A nanobody against a bacterial EVE domain-containing protein

The target is an EVE domain-containing protein from bacteria, with the sequence MKHWIAVISRAHARIAADSGFLQVCHGKAAPLRKTRAGDEVFIYCPRSEIGSGEILKTVEYQCVFNDDDIYQVEQFPGFKPFRKNVTFNRNFQSVALKDVIGLEFNTDPHWGMLARRGFFEISTHDAELLRIAMRRLE

The starting nanobody has the sequence QVQLVESGGGLVQAGGSLRLSCAASGSISSIRSMGWYRQAPGKERELVAAILGSSGNTYYADSVKGRFTISRDNAKNTVYLQMNSLKPEDTAVYYCAATSSSSPYAYWGQGTQVTVSS

Predicted complex (target, then binder):
């Protein structure tokens, strides 16, 4: 099982959570080909909306790929993104990225480049920290 | 500003126990997460245990699971690290760290030496 960060706006993350799919990197297929059923994704939202909106810098959701099926849709005329179906964990809450003490991926000098890629792999250590930070207390 | 003051380090025989304390003062209402790092000579600083975010969930490094326990006394703004079944490889300087809603940077204590003799 691999662990991933997807970088998308909160508005788009909410649509993904409501619909049960994930598209990344402007709808490209290549990033999705690197994933397998059961892989875990943490959705990082730098802003509330694309290109504008409130600065957030929050991890809003966690989801898992349901299967290996990459499919294409026409979202609107001229835009045909690739998607994979995912299941979102409803017991997780959002967390400010800076409040997850001990993360490694965001201390790397290349963090800015990773964030601009929009989809990248993280360590088991970072995934465990995010999962623990996001879990609701009962 | 948040100040962190560690105490409880020292010399102990293998198999023994120590309890570290980290008292926070200053702008303590802004503190979100607190934890313990350690750094042995010639090694990188590693996260040992933490109380994460507003959830209060705890993290432990695999090397200390079952032996170390982190806890918080919110009334005293103090975080504890109970270290049991200590091993020579636990020898390090232990640092308390905290994140704050009012600062982009973590706050650090000055560190406390823990030495476990075989």
């Amino acid at each position: 099982m691999k662990h991933w960060i997807a970088v998308i706006s909160r508005a788009h993350a909410r649509i993904a959570a409501d619909s049960g799919f994930l598209q990344v990197c402007h709808g490209k297929a290549a990033p999705l080909r690197k994933t397998r059923a059961g892989d875990e994704v943490f959705i990082y939202c730098p802003r509330s909306e694309i290109g504008s909106g409130e600065i957030l810098k929050t991890v809003e959701y966690q989801c898992v790929f349901n299967d290996d099926d990459i499919y294409q849709v026409e979202q609107f005329p001229g835009f045909k993104p690739f998607r994979k179906n995912v299941t979102f964990n409803r017991n997780f809450q959002s967390v400010a990225l800076k409040d997850v003490i001990g993360l490694e991926f965001n201390t790397d000098p290349h963090w800015g480049m990773l964030a601009r890629r929009g989809f990248f792999e993280i360590s088991t250590h970072d995934a465990e920290l995010l999962r623990i930070a996001m879990r609701r207390l009962e | 500003q948040v100040q962190l003051v560690e105490s409880g380090g020292g010399l102990v025989q293998a198999g023994g126990s120590l309890r570290l304390s980290c008292a926070a003062s200053g702008s303590i209402s802004s503190i979100r997460s607190m934890g313990w790092y350690r750094q042995a000579p010639g090694k990188e600083r590693e996260l040992v245990a933490a109380i994460l975010g507003s959830s209060g969930n705890t993290y432990y490094a695999d090397s200390v699971k079952g032996r170390f326990t982190i806890s918080r006394d919110n009334a005293k703004n103090t975080v504890y690290l109970q270290m049991n079944s200590l091993k020579p490889e636990d020898t390090a300087v232990y640092y308390c760290a905290a994140t704050s809603s009012s600062s982009p940077y973590a706050y650090w204590g000055q560190g406390t030496q823990v030495t476990v003799s075989s």

All structures and outcomes described here are computed from models of the binding interface, not measured.

The first design replaces Y with I at position 59 of the binder, in CDR2 (numbering is sequential along each chain). In the prediction, this appears to impair binding severely relative to the template, meaning the best design so far. Y59 lies against the target's helical residues E128, L129 and I132 and forms a hydrogen bond with its H125. With isoleucine, the binder cannot be placed reliably on the target, which suggests that a branched aliphatic group is a poor substitute for the broad phenolic ring. The starting sequence remains the template.

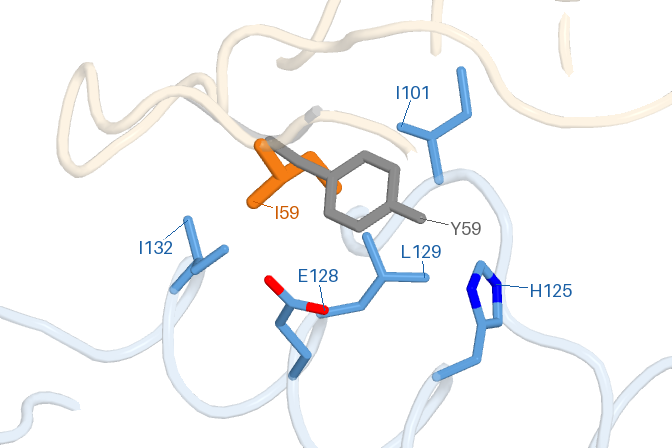
Y to I at position 59, overlaid on the template's pose, with the old side chain in gray, the new one in orange, and target residues including H125, E128, L129 and I132 in blue. Dashes in these pictures mark polar contacts in a single prediction; the text follows the consensus of the predictions, so the two can differ.

Replacing N with Y at position 57, also in CDR2, produces far looser predicted binding than the template shows. N57 forms hydrogen bonds with the target backbone at I132 and R135 and rests against I132 and L137. No dependable bound arrangement emerges with tyrosine. A compact amide can both donate and accept hydrogen bonds, and a long aromatic side chain probably cannot reproduce that geometry.

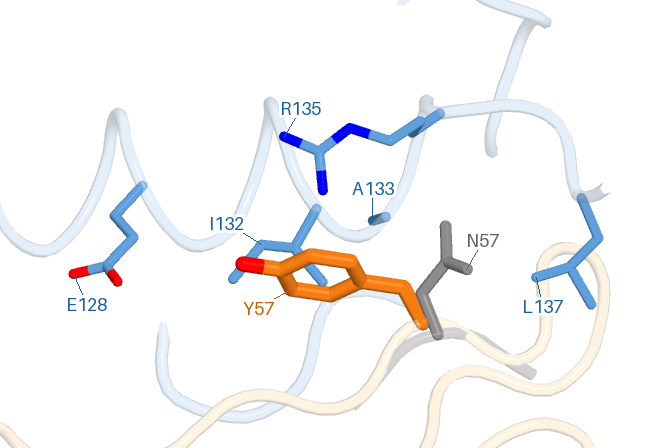
N to Y at position 57, overlaid on the template's pose beside target residues I132, A133, R135 and L137.

The design with S to A at position 33, in CDR1, is predicted to be a much worse binder than the template. S33 forms a hydrogen bond with the backbone of the target's D99, whereas the alanine design has no well-defined pose. Alanine is serine without its hydroxyl, so the result points to that group as an important anchor.

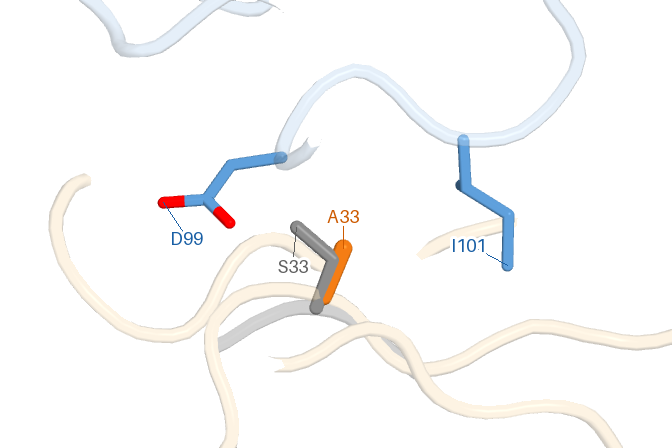
S to A at position 33, superimposed on the template's pose near target residues D99 and I101.

After replacement of S with Q at position 101, in CDR3, modelled binding deteriorates sharply. S101 only grazes the target's K98, yet with glutamine the placement of the binder becomes uncertain. So slight a contact does not explain so large a loss.

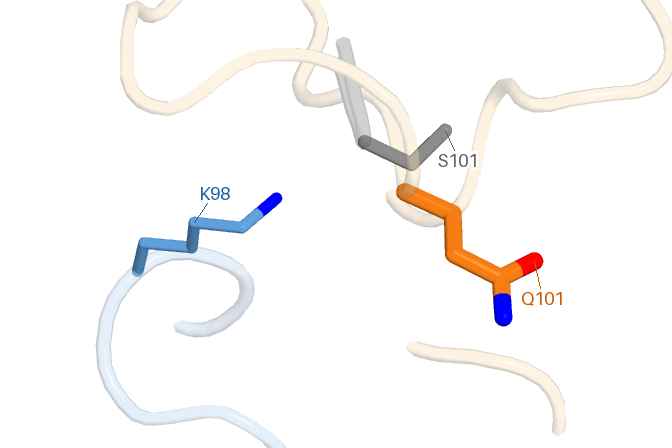
S to Q at position 101, shown with target residue K98.

Changing Y to R at position 59 appears to weaken predicted binding greatly. Arginine might seem a natural partner for the target's acidic E128, but no credible complex takes shape. Tyrosine also covers the target's nonpolar L129 and I132, and a flexible, charged chain is presumably ill suited to a surface that takes a flat ring.

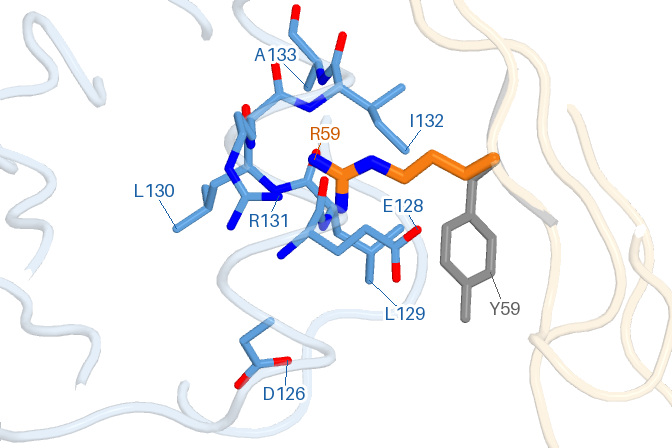
Y to R at position 59, overlaid on the template's pose beside target residues including E128, L129 and I132.

Compared with the template, S to R at position 33 gives much looser computed binding. The serine's hydrogen bond to the target's D99 backbone gives way to a model with no settled interface. Arginine is a good hydrogen bond donor, but its donor groups sit at the end of a long chain, so it probably cannot stand in for a hydroxyl held close to the binder's main chain.

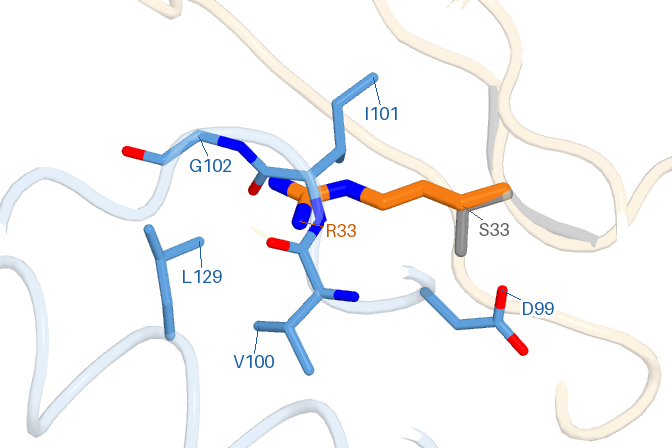
S to R at position 33, laid onto the template's pose near target residues D99, V100, I101 and G102.

With T in place of Y at position 59, the design is expected to be a far poorer binder than the template. Threonine keeps a hydroxyl, but is likely too short to span the target's H125, E128, L129 and I132 as tyrosine does, and its pose is unreliable. Hydrophobic, charged and small polar replacements have now fared alike here, and the aromatic ring is a feature they all lack.

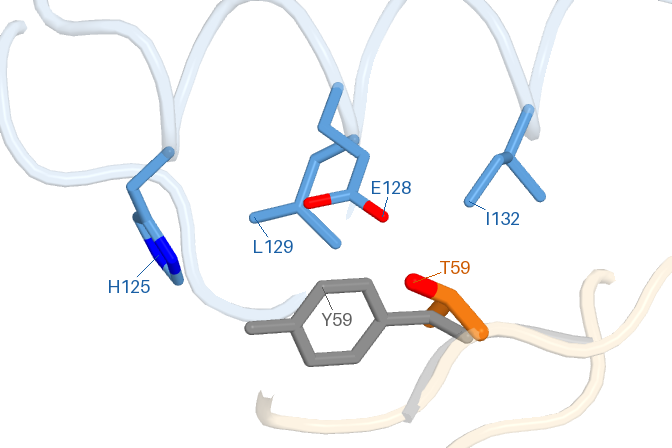
Y to T at position 59, superimposed on the template's pose with target residues H125, E128, L129 and I132.

Predicted binding falls steeply after R is replaced with H at position 32, in CDR1. R32 lies against the target's D99, putting a positive charge beside an acidic residue, while the histidine design cannot be positioned with confidence. Histidine is shorter and mostly uncharged at neutral pH, so it may lose both reach and electrostatic attraction.

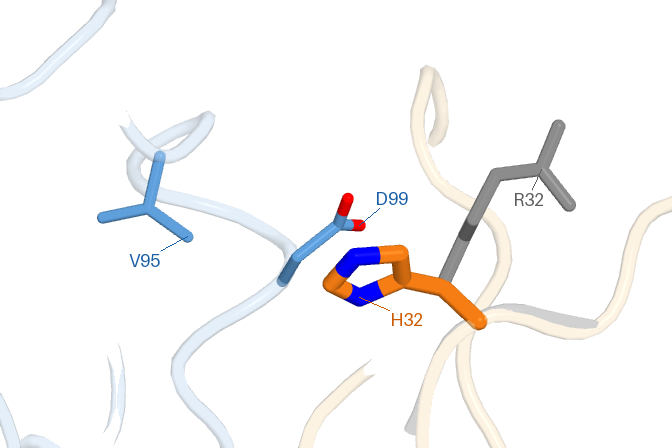
R to H at position 32, overlaid on the template's pose near target residues V95 and D99.

Replacing S with M at position 33 appears to impair modelled binding heavily. Methionine has no hydroxyl to offer the target's D99 backbone, and the prediction yields no trustworthy contacts in exchange. As with alanine and arginine, loss of that short hydrogen bond is the simplest inference. The template is still the starting sequence.

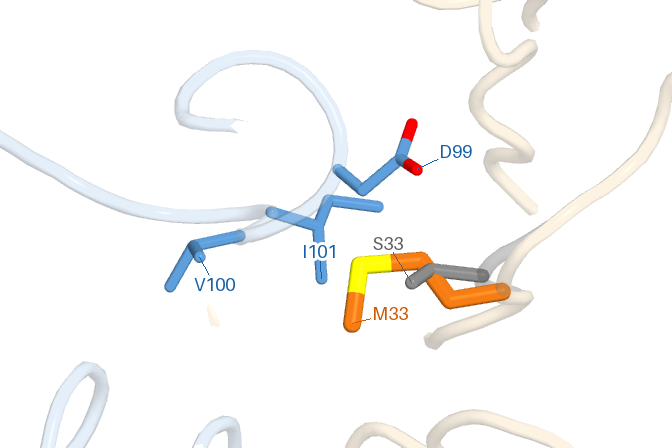
S to M at position 33, laid onto the template's pose beside target residues D99, V100 and I101.

Set against the template, S to D at position 102, in CDR3, produces tighter predicted binding. Neither the serine nor the aspartate makes a persistent contact with the target, so the contacts leave the benefit of this added negative charge unexplained. The design with D102 becomes the template.

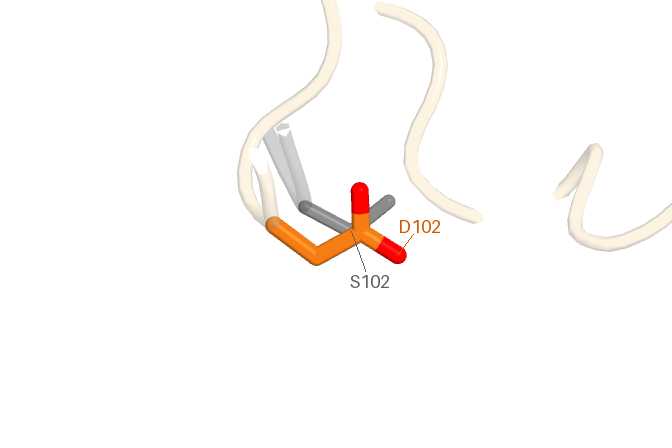
S to D at position 102, with no target residue near enough to be drawn.

The design with L to F at position 52, in CDR2, is predicted to be a better binder than this template. L52 touches the target's I132 and A133, and phenylalanine keeps both while extending to V100 and I101. Elsewhere, the binder's S33 and Y37 come against the target's I101 as A50 loses touch with it, and the binder's S55 gains a hydrogen bond to the A133 backbone. The improvement may come from wider coverage of this nonpolar patch, from the accompanying adjustments, or from both. F52 joins D102 in the template.

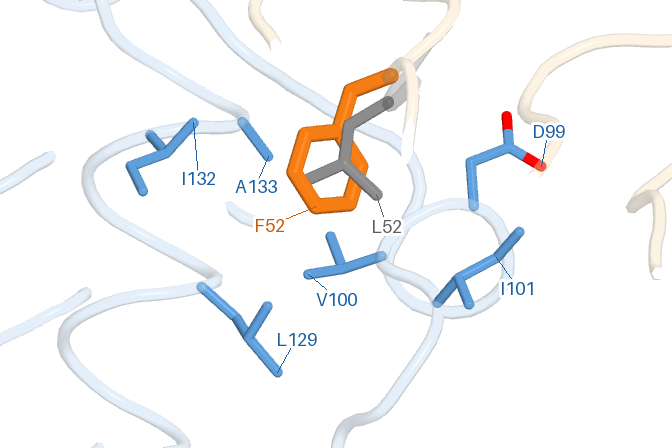
L to F at position 52, among target residues including V100, I101, I132 and A133.

After S is replaced with P at position 54, in the same loop, computed binding improves. In the template, S54 touches the target's V95 and forms a hydrogen bond with its A133 backbone. Proline makes no lasting target contact, and the binder's S33, Y37 and F52 lose their contacts with the target's I101, although A50 regains its own. These changes do not account for a gain. Proline restricts the backbone and might hold CDR2 in a favorable shape, but that is conjecture. The template now carries F52, P54 and D102.

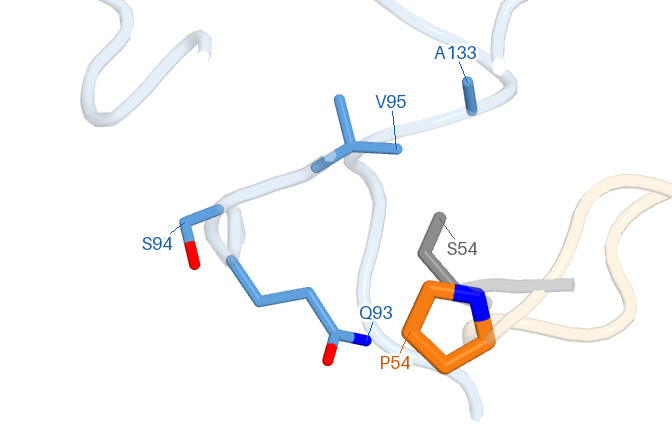
S to P at position 54, shown with target residues Q93, S94, V95 and A133.

Changing F back to L at position 52 appears to have little effect on predicted binding. Leucine keeps the target's I132 and A133 but gives up V100. Meanwhile the binder's P54 reaches the target's V95, Y59 settles against its E128, and the binder's acidic D62 comes close to that same glutamate. These shifts may offset one another, and the earlier advantage of phenylalanine seems to depend on the surrounding loop, which now contains proline. The template keeps F52.

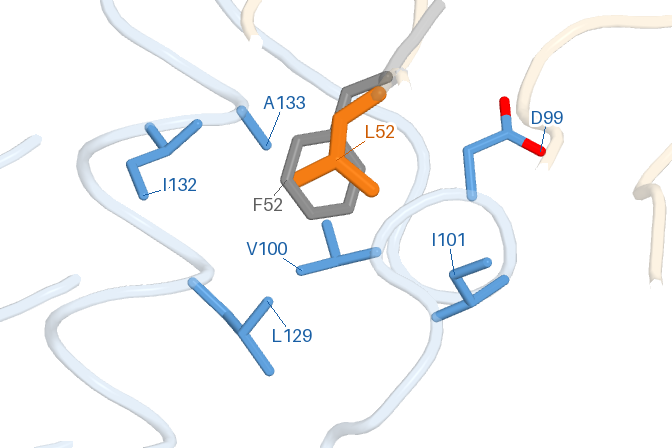
F to L at position 52, facing target residues including V100, I101, I132 and A133.

Replacing S with L at position 100, in CDR3, gives modelled binding about equal to the template's. Both residues form a hydrogen bond with the target's K98 through their own backbone, which probably explains why the side chain can change. The binder's L47, F52 and Y59 gain contacts with the target's L129, I101 and E128, respectively, and its T99 no longer rests against the target's D99, all with no clear net benefit. S100 is retained.

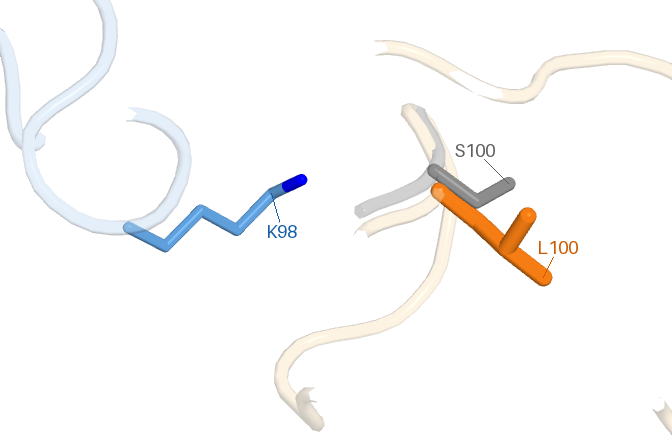
S to L at position 100, beside target residue K98.

The design with S to I at position 103 is predicted to be about as good a binder as the template. Here too, the binder's backbone holds a hydrogen bond to the target's K98 before and after. The binder's F52 and T99 both gain contact with the target's I101, which suggests that additional packing on that residue is not enough for an improvement. The replacement is not carried forward.

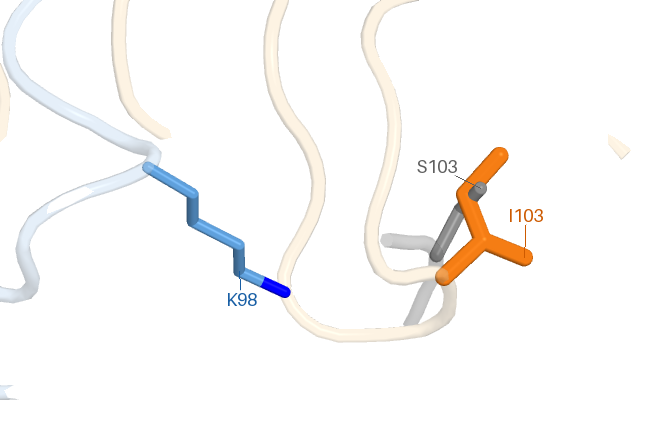
S to I at position 103, shown with target residue K98.

Expected binding remains comparable after S is replaced with N at position 103. The backbone hydrogen bond to the target's K98 persists, and no other contact changes. A hydroxyl, a branched hydrocarbon and an amide all serve about equally here, as would fit a position that acts through its main chain. The template is unchanged.

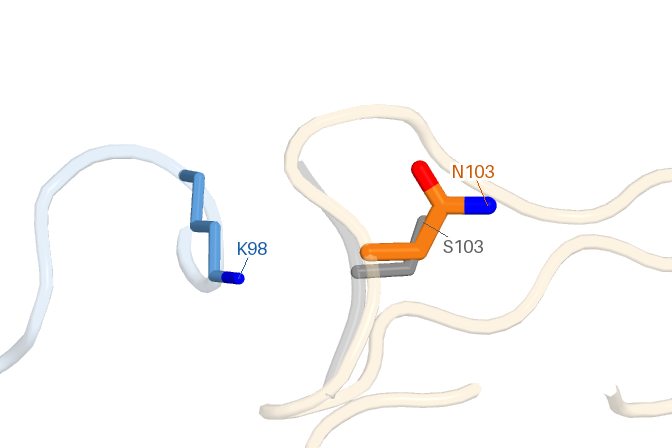
S to N at position 103, next to target residue K98.

Replacing S with L at position 33 appears to damage predicted binding severely. The template's serine still forms its hydrogen bond with the target's D99 backbone, which a leucine side chain cannot do, and the new design has no reliable bound position. The gains in CDR2 and CDR3 do not seem to have made this hydroxyl dispensable, and S33 stays.

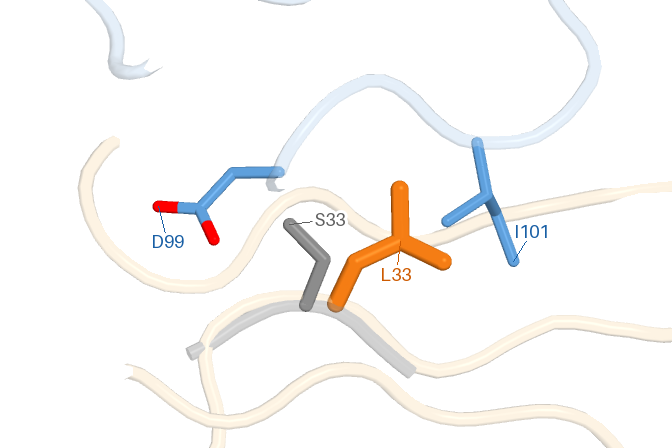
S to L at position 33, near target residues D99 and I101.

The best design overall combines L to F at position 52, S to P at position 54 and S to D at position 102. It is predicted to bind far better than the starting nanobody, and its interface is modelled with confidence. Its sequence is QVQLVESGGGLVQAGGSLRLSCAASGSISSIRSMGWYRQAPGKERELVAAIFGPSGNTYYADSVKGRFTISRDNAKNTVYLQMNSLKPEDTAVYYCAATSSDSPYAYWGQGTQVTVSS

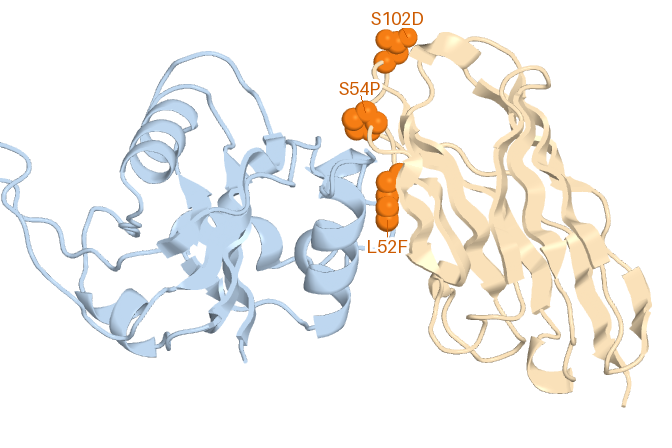
The whole final complex, with the target in pale blue, the binder in pale orange, and the side chains that differ from the start as orange spheres.

Against this target, the predictions favor a binder that pairs compact polar side chains with the target's backbone and covers the nonpolar surface nearby. Position 33 calls for serine, bonded to the backbone of the target's D99, and position 57 for asparagine, bonded to the backbone of I132 and R135. Arginine is preferred at position 32, where it forms a salt bridge with D99 in the final model. Tyrosine is preferred at position 59, probably for its ring, since its packing against the target's L129 and I132 survives in that model while its hydrogen bond to H125 does not. In the binder's framework, left unvaried here, Y37 bonds to the target's G102 backbone, L47 covers I101 and G102, and K65 pairs with E128.

The predictions also favor proline at position 54 and aspartate at position 102, although neither holds a steady target contact in the final design. Position 52 suits a sizeable hydrophobic side chain, with phenylalanine and leucine about equal once P54 is present. Positions 100 and 103 engage the target's K98 through their backbone and tolerate the replacements tried. The changes to avoid, according to the models, are removing the hydroxyl at position 33, giving up the ring at 59, exchanging the amide at 57 for a bulky aromatic group, and introducing histidine at 32 or glutamine at 101.